# Fitting a minibinder to a DUF4262 domain

The site on this DUF4262 domain-containing protein from Glutamicibacter posed a mixed chemical problem. A strand offered backbone hydrogen bonds, while aromatic and aliphatic side chains lay among charged ones. A binder had to cover the oily patches without burying polar groups that lacked partners.

Target sequence: MSFEQVRHSMNERIKKYGFTIQYVEAEETSECFAYTIGLTDFGQPEFCVRGMTMEDSGIILNGVATDILHRGDFYAAGHTAAWKGNRILYFARMRGARNYALGVYSRYGSRARVLEIHLMPEGFPAACGGFHPTQN

Starting binder, 68 residues: QSLREFEDMLDLSDPEIFEEVRESLIRMLRRSKSKDPELLEALKNAKTPEELGDLHARVLQIIVEERQ

Modelled complex:
């Protein structure tokens, strides 16, 4: 896909959904990752996940973006969110985000903020002490 | 770099998601400067995923334009 074709597809999806998700496959020296593009237009950070399948990346990123756009949620570094299977998502500042989320920085430049999402293993306690397990 | 796009970013065929998004868009429009009563009425009467999807894009455009 040419650069122009990628840019057009990205613009059309951002128009349609408010954001799009780019998945980057693993290469010889780099792990796979995925990130959102478009949430910056709404004053929100973009989000990145690493080392997950395209399907799992999409489920997490689409869910978080939908929470933000349509459910009034807000996420910042240090936050946690409940996830299925008694797991949590942990949100962190993403060091070196400019080396990953190229489409975000191409579109937004210095306006961009990028958080990394970590899907924590079962039983992981909330980093900020605010997480409540699913016993309710 | 192998780049791929995630399909099915918003499943408006799911009735729970449909209603949640519809109500969200109504709230966004009511908070907006435009208010746009024709668009608000269309949101209240939307019946199909295609209708709501078109309205979704229109409301989001308004919100983005009002921010800049």
């Amino acid at each position: 896909m040419s650069f122009e074709q990628v840019r057009h597809s990205m613009n059309e999806r951002i128009k349609k959904y408010g954001f799009t998700i780019q998945y980057v496959e693993a290469e010889e020296t780099s792990e796979c990752f995925a990130y959102t593009i478009g949430l910056t237009d709404f004053g929100q950070p973009e989000f990145c996940v690493r080392g997950m399948t395209m399907e799992d990346s999409g489920i997490i990123l689409n869910g978080v973006a939908t929470d933000i756009l349509h459910r009034g949620d807000f996420y910042a570094a240090g936050h946690t969110a409940a996830w299925k299977g008694n797991r949590i998502l942990y949100f962190a500042r993403m060091r070196g985000a400019r080396n990953y989320a190229l489409g975000v920085y191409s579109r937004y430049g210095s306006r961009a903020r990028v958080l990394e999402i970590h899907l924590m293993p079962e039983g992981f306690p909330a980093a900020c002490g605010g997480f409540h397990p699913t016993q309710n | 770099q192998s780049l791929r796009e995630f399909e099915d970013m918003l499943d408006l065929s799911d009735p729970e998601i449909f209603e949640e998004v519809r109500e969200s868009l109504i709230r966004m429009l009511r908070r907006s400067k435009s208010k746009d009563p024709e668009l608000l009425e269309a949101l209240k009467n939307a019946k199909t995923p295609e209708e709501l999807g078109d309205l979704h894009a229109r409301v989001l455009q308004i919100i983005v334009e009002e921010r800049q």

The binder began with a short strand paired to target Tyr23, a loop crossing target Ile21 and Tyr17, its first helix against target His70 and its third against target Phe42. All structures and substitution effects here were computed, not measured. Each variant was made from, and compared with, the best design so far, called the current lead. Substitutions always refer to the binder.

## Variant 1

There was reason to expect that p.Leu3Ala with p.Glu20Lys made binding weaker. Binder Leu3, in the strand, had grazed target Tyr23 and Val24, while Glu20 in the first helix had formed a salt bridge with target Arg71. Charge reversal may have turned that attraction into repulsion, but the variant could not be placed reliably, and neither substitution was tested alone.

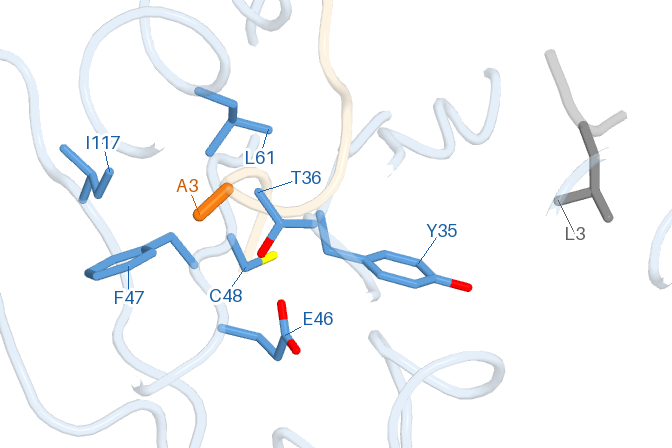
The p.Leu3Ala site overlaid on the earlier pose, with the old side chain gray, the new one orange and target residues, including Tyr35 and Phe47, blue. These views use one predicted model apiece and draw its polar contacts as dashes; only those that persist from model to model count as bonds in the text.

## Variant 2

With p.Glu5Arg, the complex was predicted to form far less readily. In the binder's strand, Glu5 had hydrogen-bonded to target Ser9 and rested against target Arg13. The new arrangement was uncertain, but putting one arginine beside another plausibly caused repulsion.

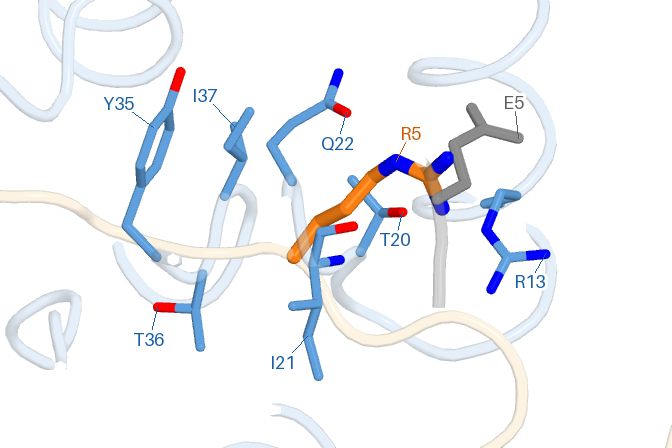
The p.Glu5Arg site overlaid on the earlier pose, with target Arg13, Ile21 and Gln22.

## Variant 3

As for p.Phe6Ala, the binder ended up with weaker predicted binding. Its loop residue Phe6 had lain against target Ile21 and Gly58, with a backbone hydrogen bond to target Arg13. No dependable pose emerged, but alanine's methyl group probably left that nonpolar patch poorly covered.

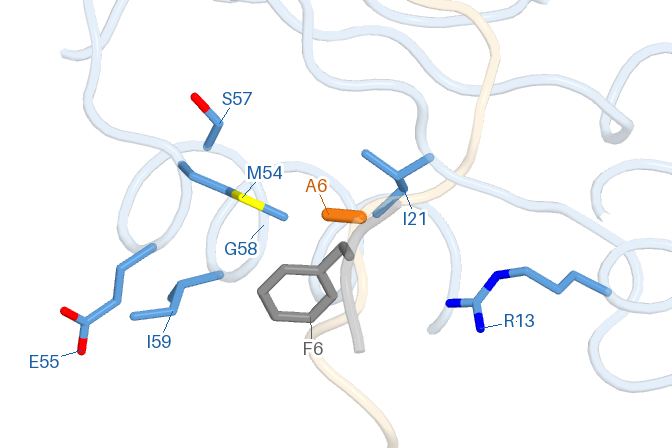
The p.Phe6Ala site overlaid on the earlier pose, with target Arg13, Ile21 and Gly58.

## Variant 4

Carrying p.Ser2Tyr and p.Glu7Asp, the binder formed a much weaker modelled interaction than the current lead. In the loops flanking its strand, Ser2 had shared a backbone hydrogen bond with target Glu25, and Glu7 had only brushed target Arg13. Those contacts did not explain so large a loss, and the new geometry was unresolved.

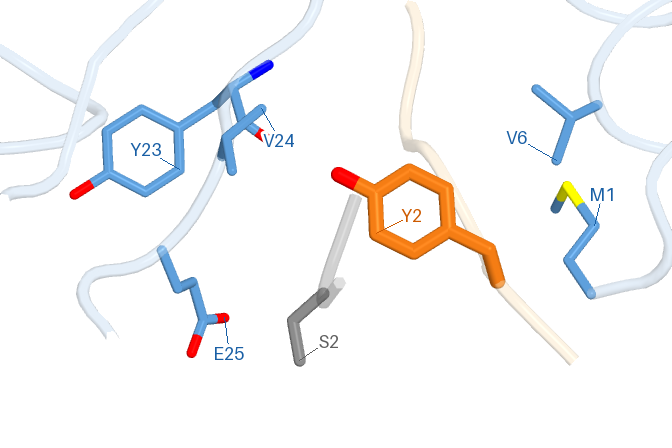
The p.Ser2Tyr site overlaid on the earlier pose, with target Tyr23, Val24 and Glu25.

## Variant 5

After p.Ser2Gly, p.Glu20Asp and p.Arg67Trp, the binder was expected to hold the target far more loosely. Glycine could have loosened the backbone beside target Glu25, and the shorter aspartate might have struggled to reach target Arg71. Binder Arg67, in the third helix, had bonded to the backbone of target Asp41 and leaned on target Phe42. With no trustworthy pose, these possible causes could not be separated.

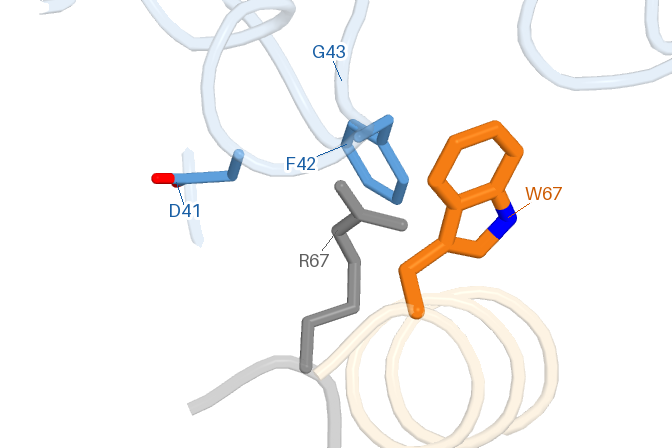
The p.Arg67Trp site with target Asp41, Phe42 and Gly43.

## Variant 6

There was reason to expect that p.Leu3Tyr, p.Met28Leu and p.Arg67Leu together made binding much weaker. Binder Leu3 had made only glancing contact, as had first-helix Met28 near target Leu69 and His70. Leucine at position 67 could not supply arginine's hydrogen bond to target Asp41, although the uncertain complex left that as just one possible cause.

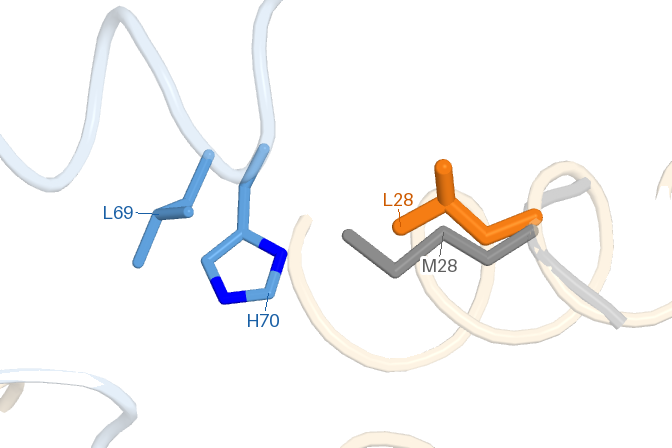
The p.Met28Leu site overlaid on the earlier pose, with target Leu69 and His70.

## Variant 7

Once the binder underwent p.Leu60Asn, its complex was predicted to form far less readily. Leu60, in the third helix, had nestled against target Phe42. Asparagine is similar in size but costly to bury without hydrogen-bond partners, so lost hydrophobic contact was the likely explanation, though no reliable structure confirmed it.

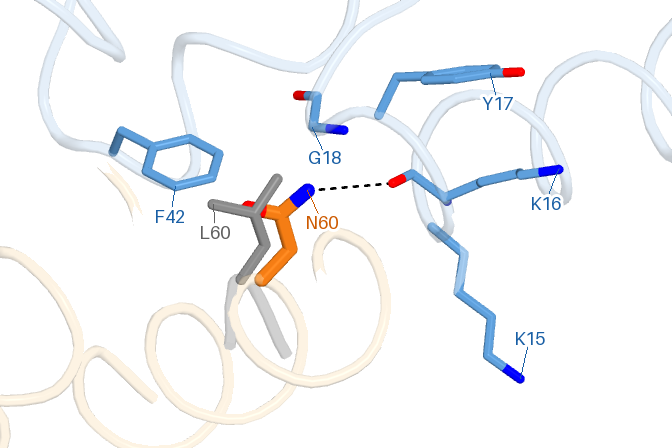
The p.Leu60Asn site with target Lys16, Tyr17 and Phe42.

## Variant 8

As for p.Glu5Asp with p.Arg67His, computed binding ended up far worse. Both shortened a contacting side chain: binder Glu5 had reached target Ser9, and binder Arg67 the backbone of target Asp41. Lost reach at either position might have mattered, but the new contacts could not be established.

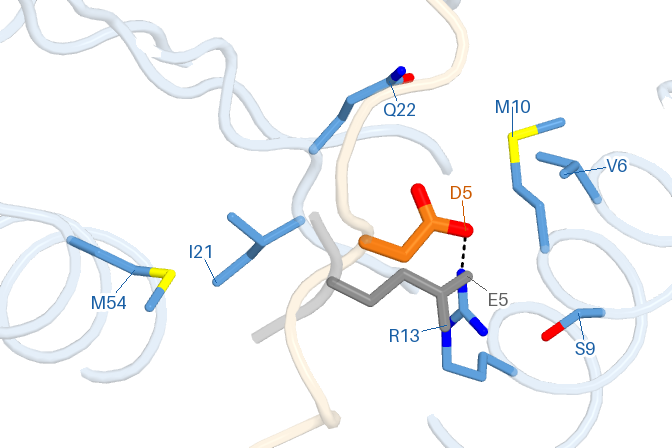
The p.Glu5Asp site with target Ser9, Met10 and Arg13.

## Variant 9

Carrying p.Phe6Glu, the binder formed a far weaker predicted interaction than the current lead. A carboxylate replaced the ring that had covered target Ile21 and Gly58. The pose was unsettled, but the larger loss than with alanine suggested that adding charge here cost more than removing bulk.

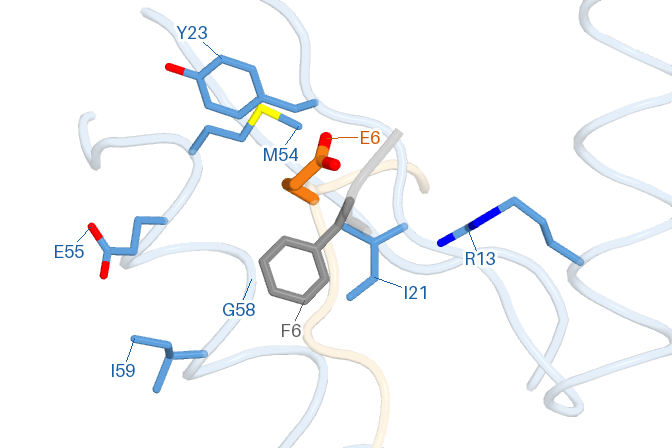
The p.Phe6Glu site overlaid on the earlier pose, with target Ile21, Met54 and Glu55.

## Variant 10

After p.Glu5Gln, p.Leu10Phe and p.Ile63Thr, the binder's modelled grip was much looser. The substitutions removed a negative charge beside target Arg13, enlarged a loop residue touching target Tyr17, and made a third-helix contact with target Phe42 smaller and more polar. Any could have contributed, and the binder's position was too doubtful to show which.

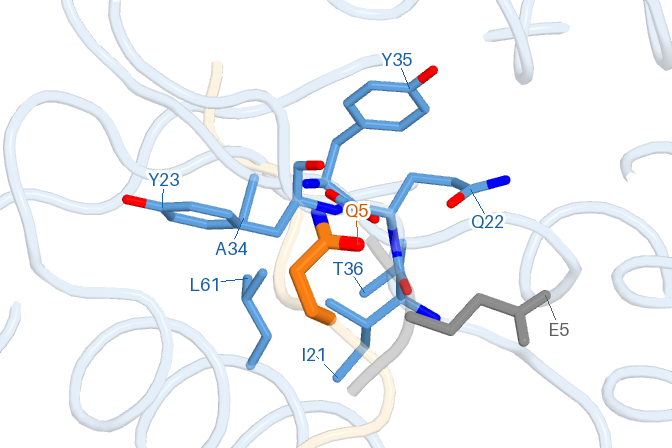
The p.Glu5Gln site overlaid on the earlier pose, with target Ile21, Gln22 and Tyr23.

## Variant 11

There was reason to expect that p.Phe6His with p.Val21Leu made binding far weaker. Histidine put a more polar ring where the binder had met target Ile21, while leucine added bulk where the first helix had met target His70. The result fitted a nonpolar preference at position 6, but neither substitution was isolated and no clear pose emerged. The starting design remained the current lead.

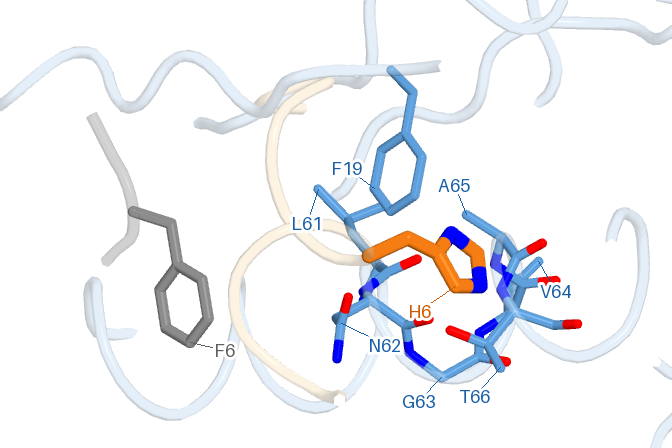
The p.Phe6His site overlaid on the earlier pose, with target Phe19, Leu61 and Asn62.

## Variant 12

With p.Ser2Arg and p.Met28Lys, the complex was predicted to form more readily. Binder Arg2 kept serine's backbone hydrogen bond and contact with target Glu25, with no salt bridge evident. Where Met28 had only skimmed the surface, binder Lys28 donated a hydrogen bond to the backbone of target Leu69.

Elsewhere, binder Met9 lost its backbone bond to target Asn62, and binder Glu20 fitted less closely against target Arg71. The lysine's bond, or positive charge near target Glu25, may have outweighed these losses. Both substitutions were carried forward.

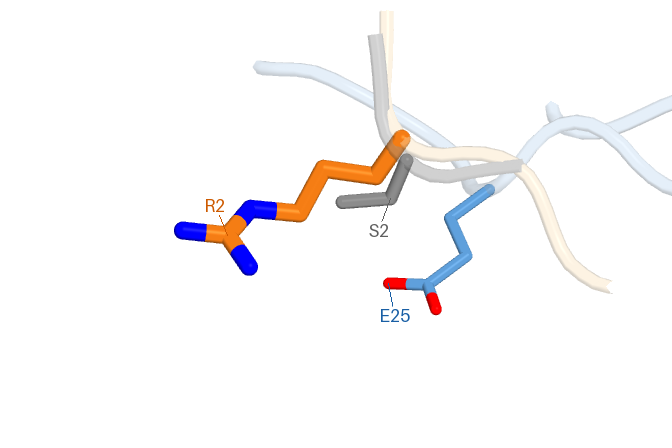
The p.Ser2Arg site with target Glu25.

## Variant 13

As for p.His56Ile, predicted binding ended up far worse than the current lead's. From the binder's third helix, His56 had hydrogen-bonded to target His70 and the backbone of target Lys16 while resting on target Tyr17. The variant's placement was unreliable, but isoleucine has no ring nitrogens and presumably broke this polar bridge.

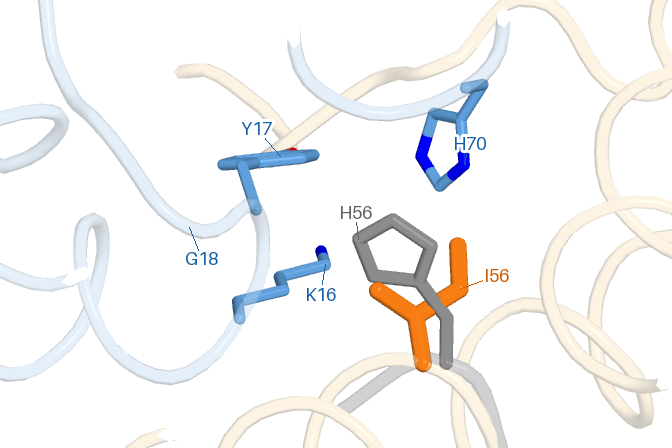
The p.His56Ile site overlaid on the earlier pose, with target Lys16, Tyr17 and His70.

## Variant 14

Carrying p.Phe6Leu, p.Ile17Phe and p.Gln61Glu, the binder formed a stronger modelled interaction than the current lead. Binder Leu6 kept the backbone bond to target Arg13 and contact with target Ile21 and Met54, though not the ring's contact with target Tyr23 and Gly58. An aromatic side chain thus appeared unnecessary there.

In the first helix, Phe17 reached target Thr66, whereas isoleucine had lacked a consistent partner. In the third, Glu61 gave up glutamine's faint contact with target Lys15. Binder Glu20 also settled back against target Arg71. The added surface at position 17 may have helped, but all three substitutions entered the current lead together, with credit unassigned.

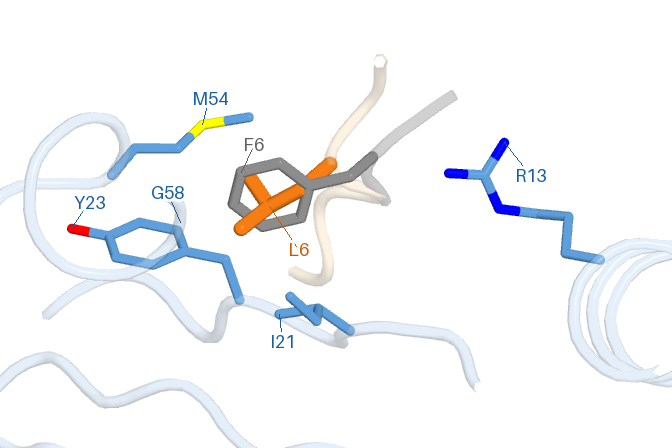
The p.Phe6Leu site with target Arg13, Ile21 and Met54.

## Variant 15

After p.Leu12Phe, the binder was expected to hold the target more tightly. Its loop residue Leu12 had made no lasting contact, whereas phenylalanine lay against target Tyr17. Binder Leu10 gained contact with target Phe19, binder Glu5 drew against target Ser9, and binder Leu3 traded target Val24 for Gln22. The larger ring probably bridged a gap to the tyrosine and helped seat the loop. This variant became the current lead.

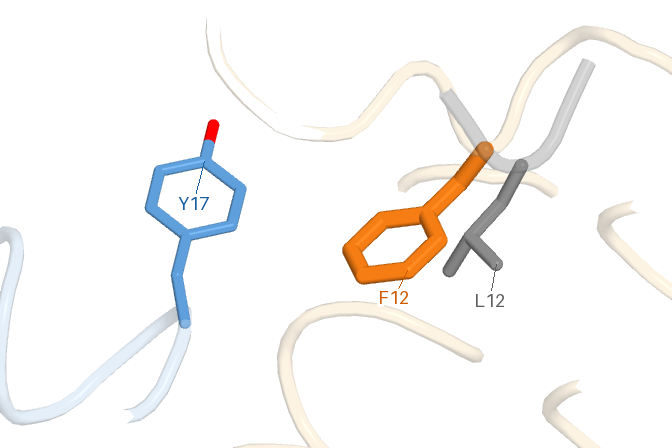
The p.Leu12Phe site with target Tyr17.

## Variant 16

There was reason to expect that p.Arg4Tyr with p.Ala57Asp made binding much weaker. Binder Tyr4 preserved strand pairing with target Tyr23, but replaced arginine's salt bridge to target Glu25 with a hydrogen bond. In the third helix, Asp57 gained a salt bridge to target Lys15 while losing alanine's contact with target Lys16.

Binder Leu6 and Leu25 also lost contact with target Gly58 and His70, respectively, and binder Leu3 shifted back to target Val24. The new ion pair apparently could not compensate for the lost one and the altered fit.

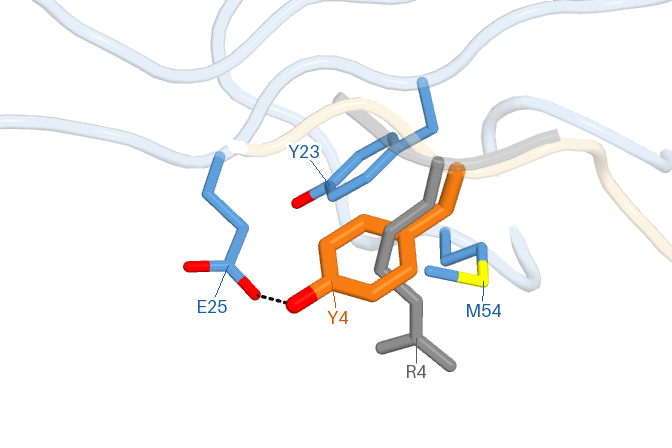
The p.Arg4Tyr site with target Tyr23, Glu25 and Met54.

## Variant 17

With p.Leu6Ala, p.Val21Ile and p.Leu25Ile, the complex was predicted to form far less readily. Binder Leu6 had covered target Ile21, Met54 and Gly58, while first-helix Val21 and Leu25 had both met target His70. No convincing pose was found. Alanine at position 6 had already fared poorly alone, making it a likely contributor, though the reshaped helix surface may have added to the loss.

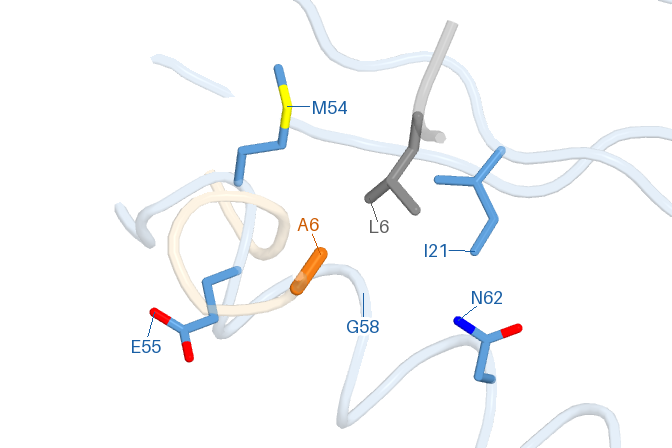
The p.Leu6Ala site overlaid on the earlier pose, with target Ile21, Met54 and Gly58.

## Variant 18

As for p.Leu3Tyr, p.Glu7Asp and p.Gly53Arg, predicted binding ended up about as good as before, and the current lead was kept. Binder Tyr3 touched target Val24 as well as Gln22, binder Asp7 still only brushed target Arg13, and third-helix Arg53 lay along target Lys16 and Tyr17, where glycine had hardly made contact.

These gains may have been offset as binder His56 lost its bond to target Lys16, binder Leu10 left target Tyr17, and binder Glu5 sat less snugly against target Ser9. Tolerance of Tyr3 and Asp7 suggested that their companion substitutions drove the losses in variants 6 and 4, although the surrounding sequence differed.

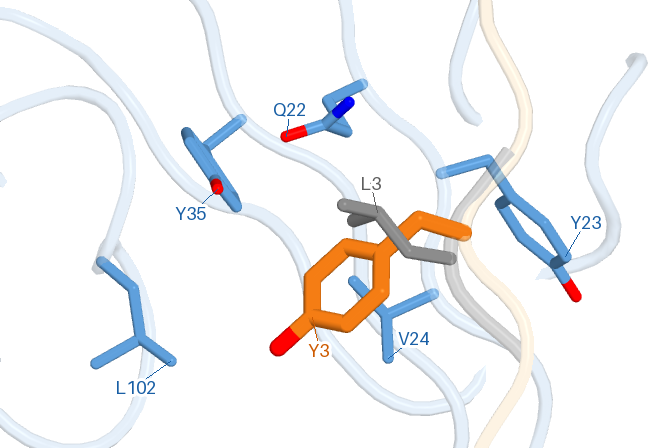
The p.Leu3Tyr site with target Gln22, Tyr23 and Val24.

## What the target favored

Variant 15 was the best design overall, with far better predicted binding than the start and a confidently modelled interface. It carried p.Ser2Arg, p.Phe6Leu, p.Leu12Phe, p.Ile17Phe, p.Met28Lys and p.Gln61Glu.

Final binder: QRLRELEDMLDFSDPEFFEEVRESLIRKLRRSKSKDPELLEALKNAKTPEELGDLHARVLEIIVEERQ

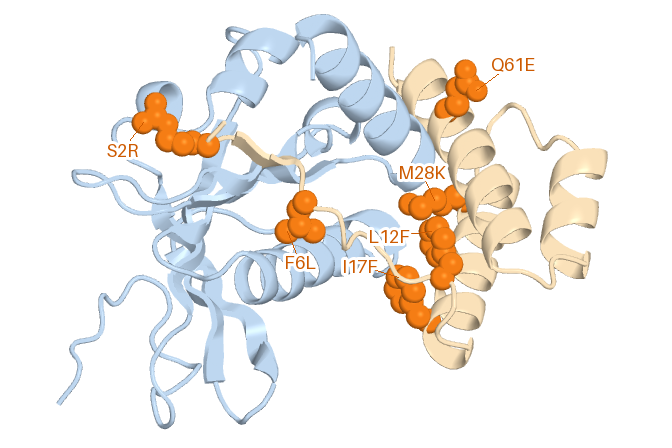
The final complex, with the target pale blue, the binder pale orange and side chains that differ from the start as orange spheres.

The predictions favored a binder whose backbone paired with target Ile21, Tyr23 and Glu25, supported by complementary charges: binder Arg4 facing target Glu25, and binder Glu5 facing target Arg13. In the following loop they favored a substantial nonpolar residue at position 6, either leucine or phenylalanine, with binder Met9, Leu10 and the aromatic Phe12 gathered around target Tyr17.

On the helices, the preferred design kept binder His56 as a polar bridge, with hydrophobic Leu60, Ile63 and Val64 against target Phe42. Binder Val21, Ser24 and Leu25 surrounded target His70, and binder Glu20 paired with target Arg71. Binder Phe17 and Lys28 extended the interface, though neither was tested alone.

The clearest choices to avoid, according to the predictions, were positive charge at binder position 5, a tiny or acidic residue at 6, an aliphatic residue at 56 and a polar one at 60. More tentatively, they argued against giving up Arg4, Glu20 or Arg67, each of which was replaced only alongside other residues.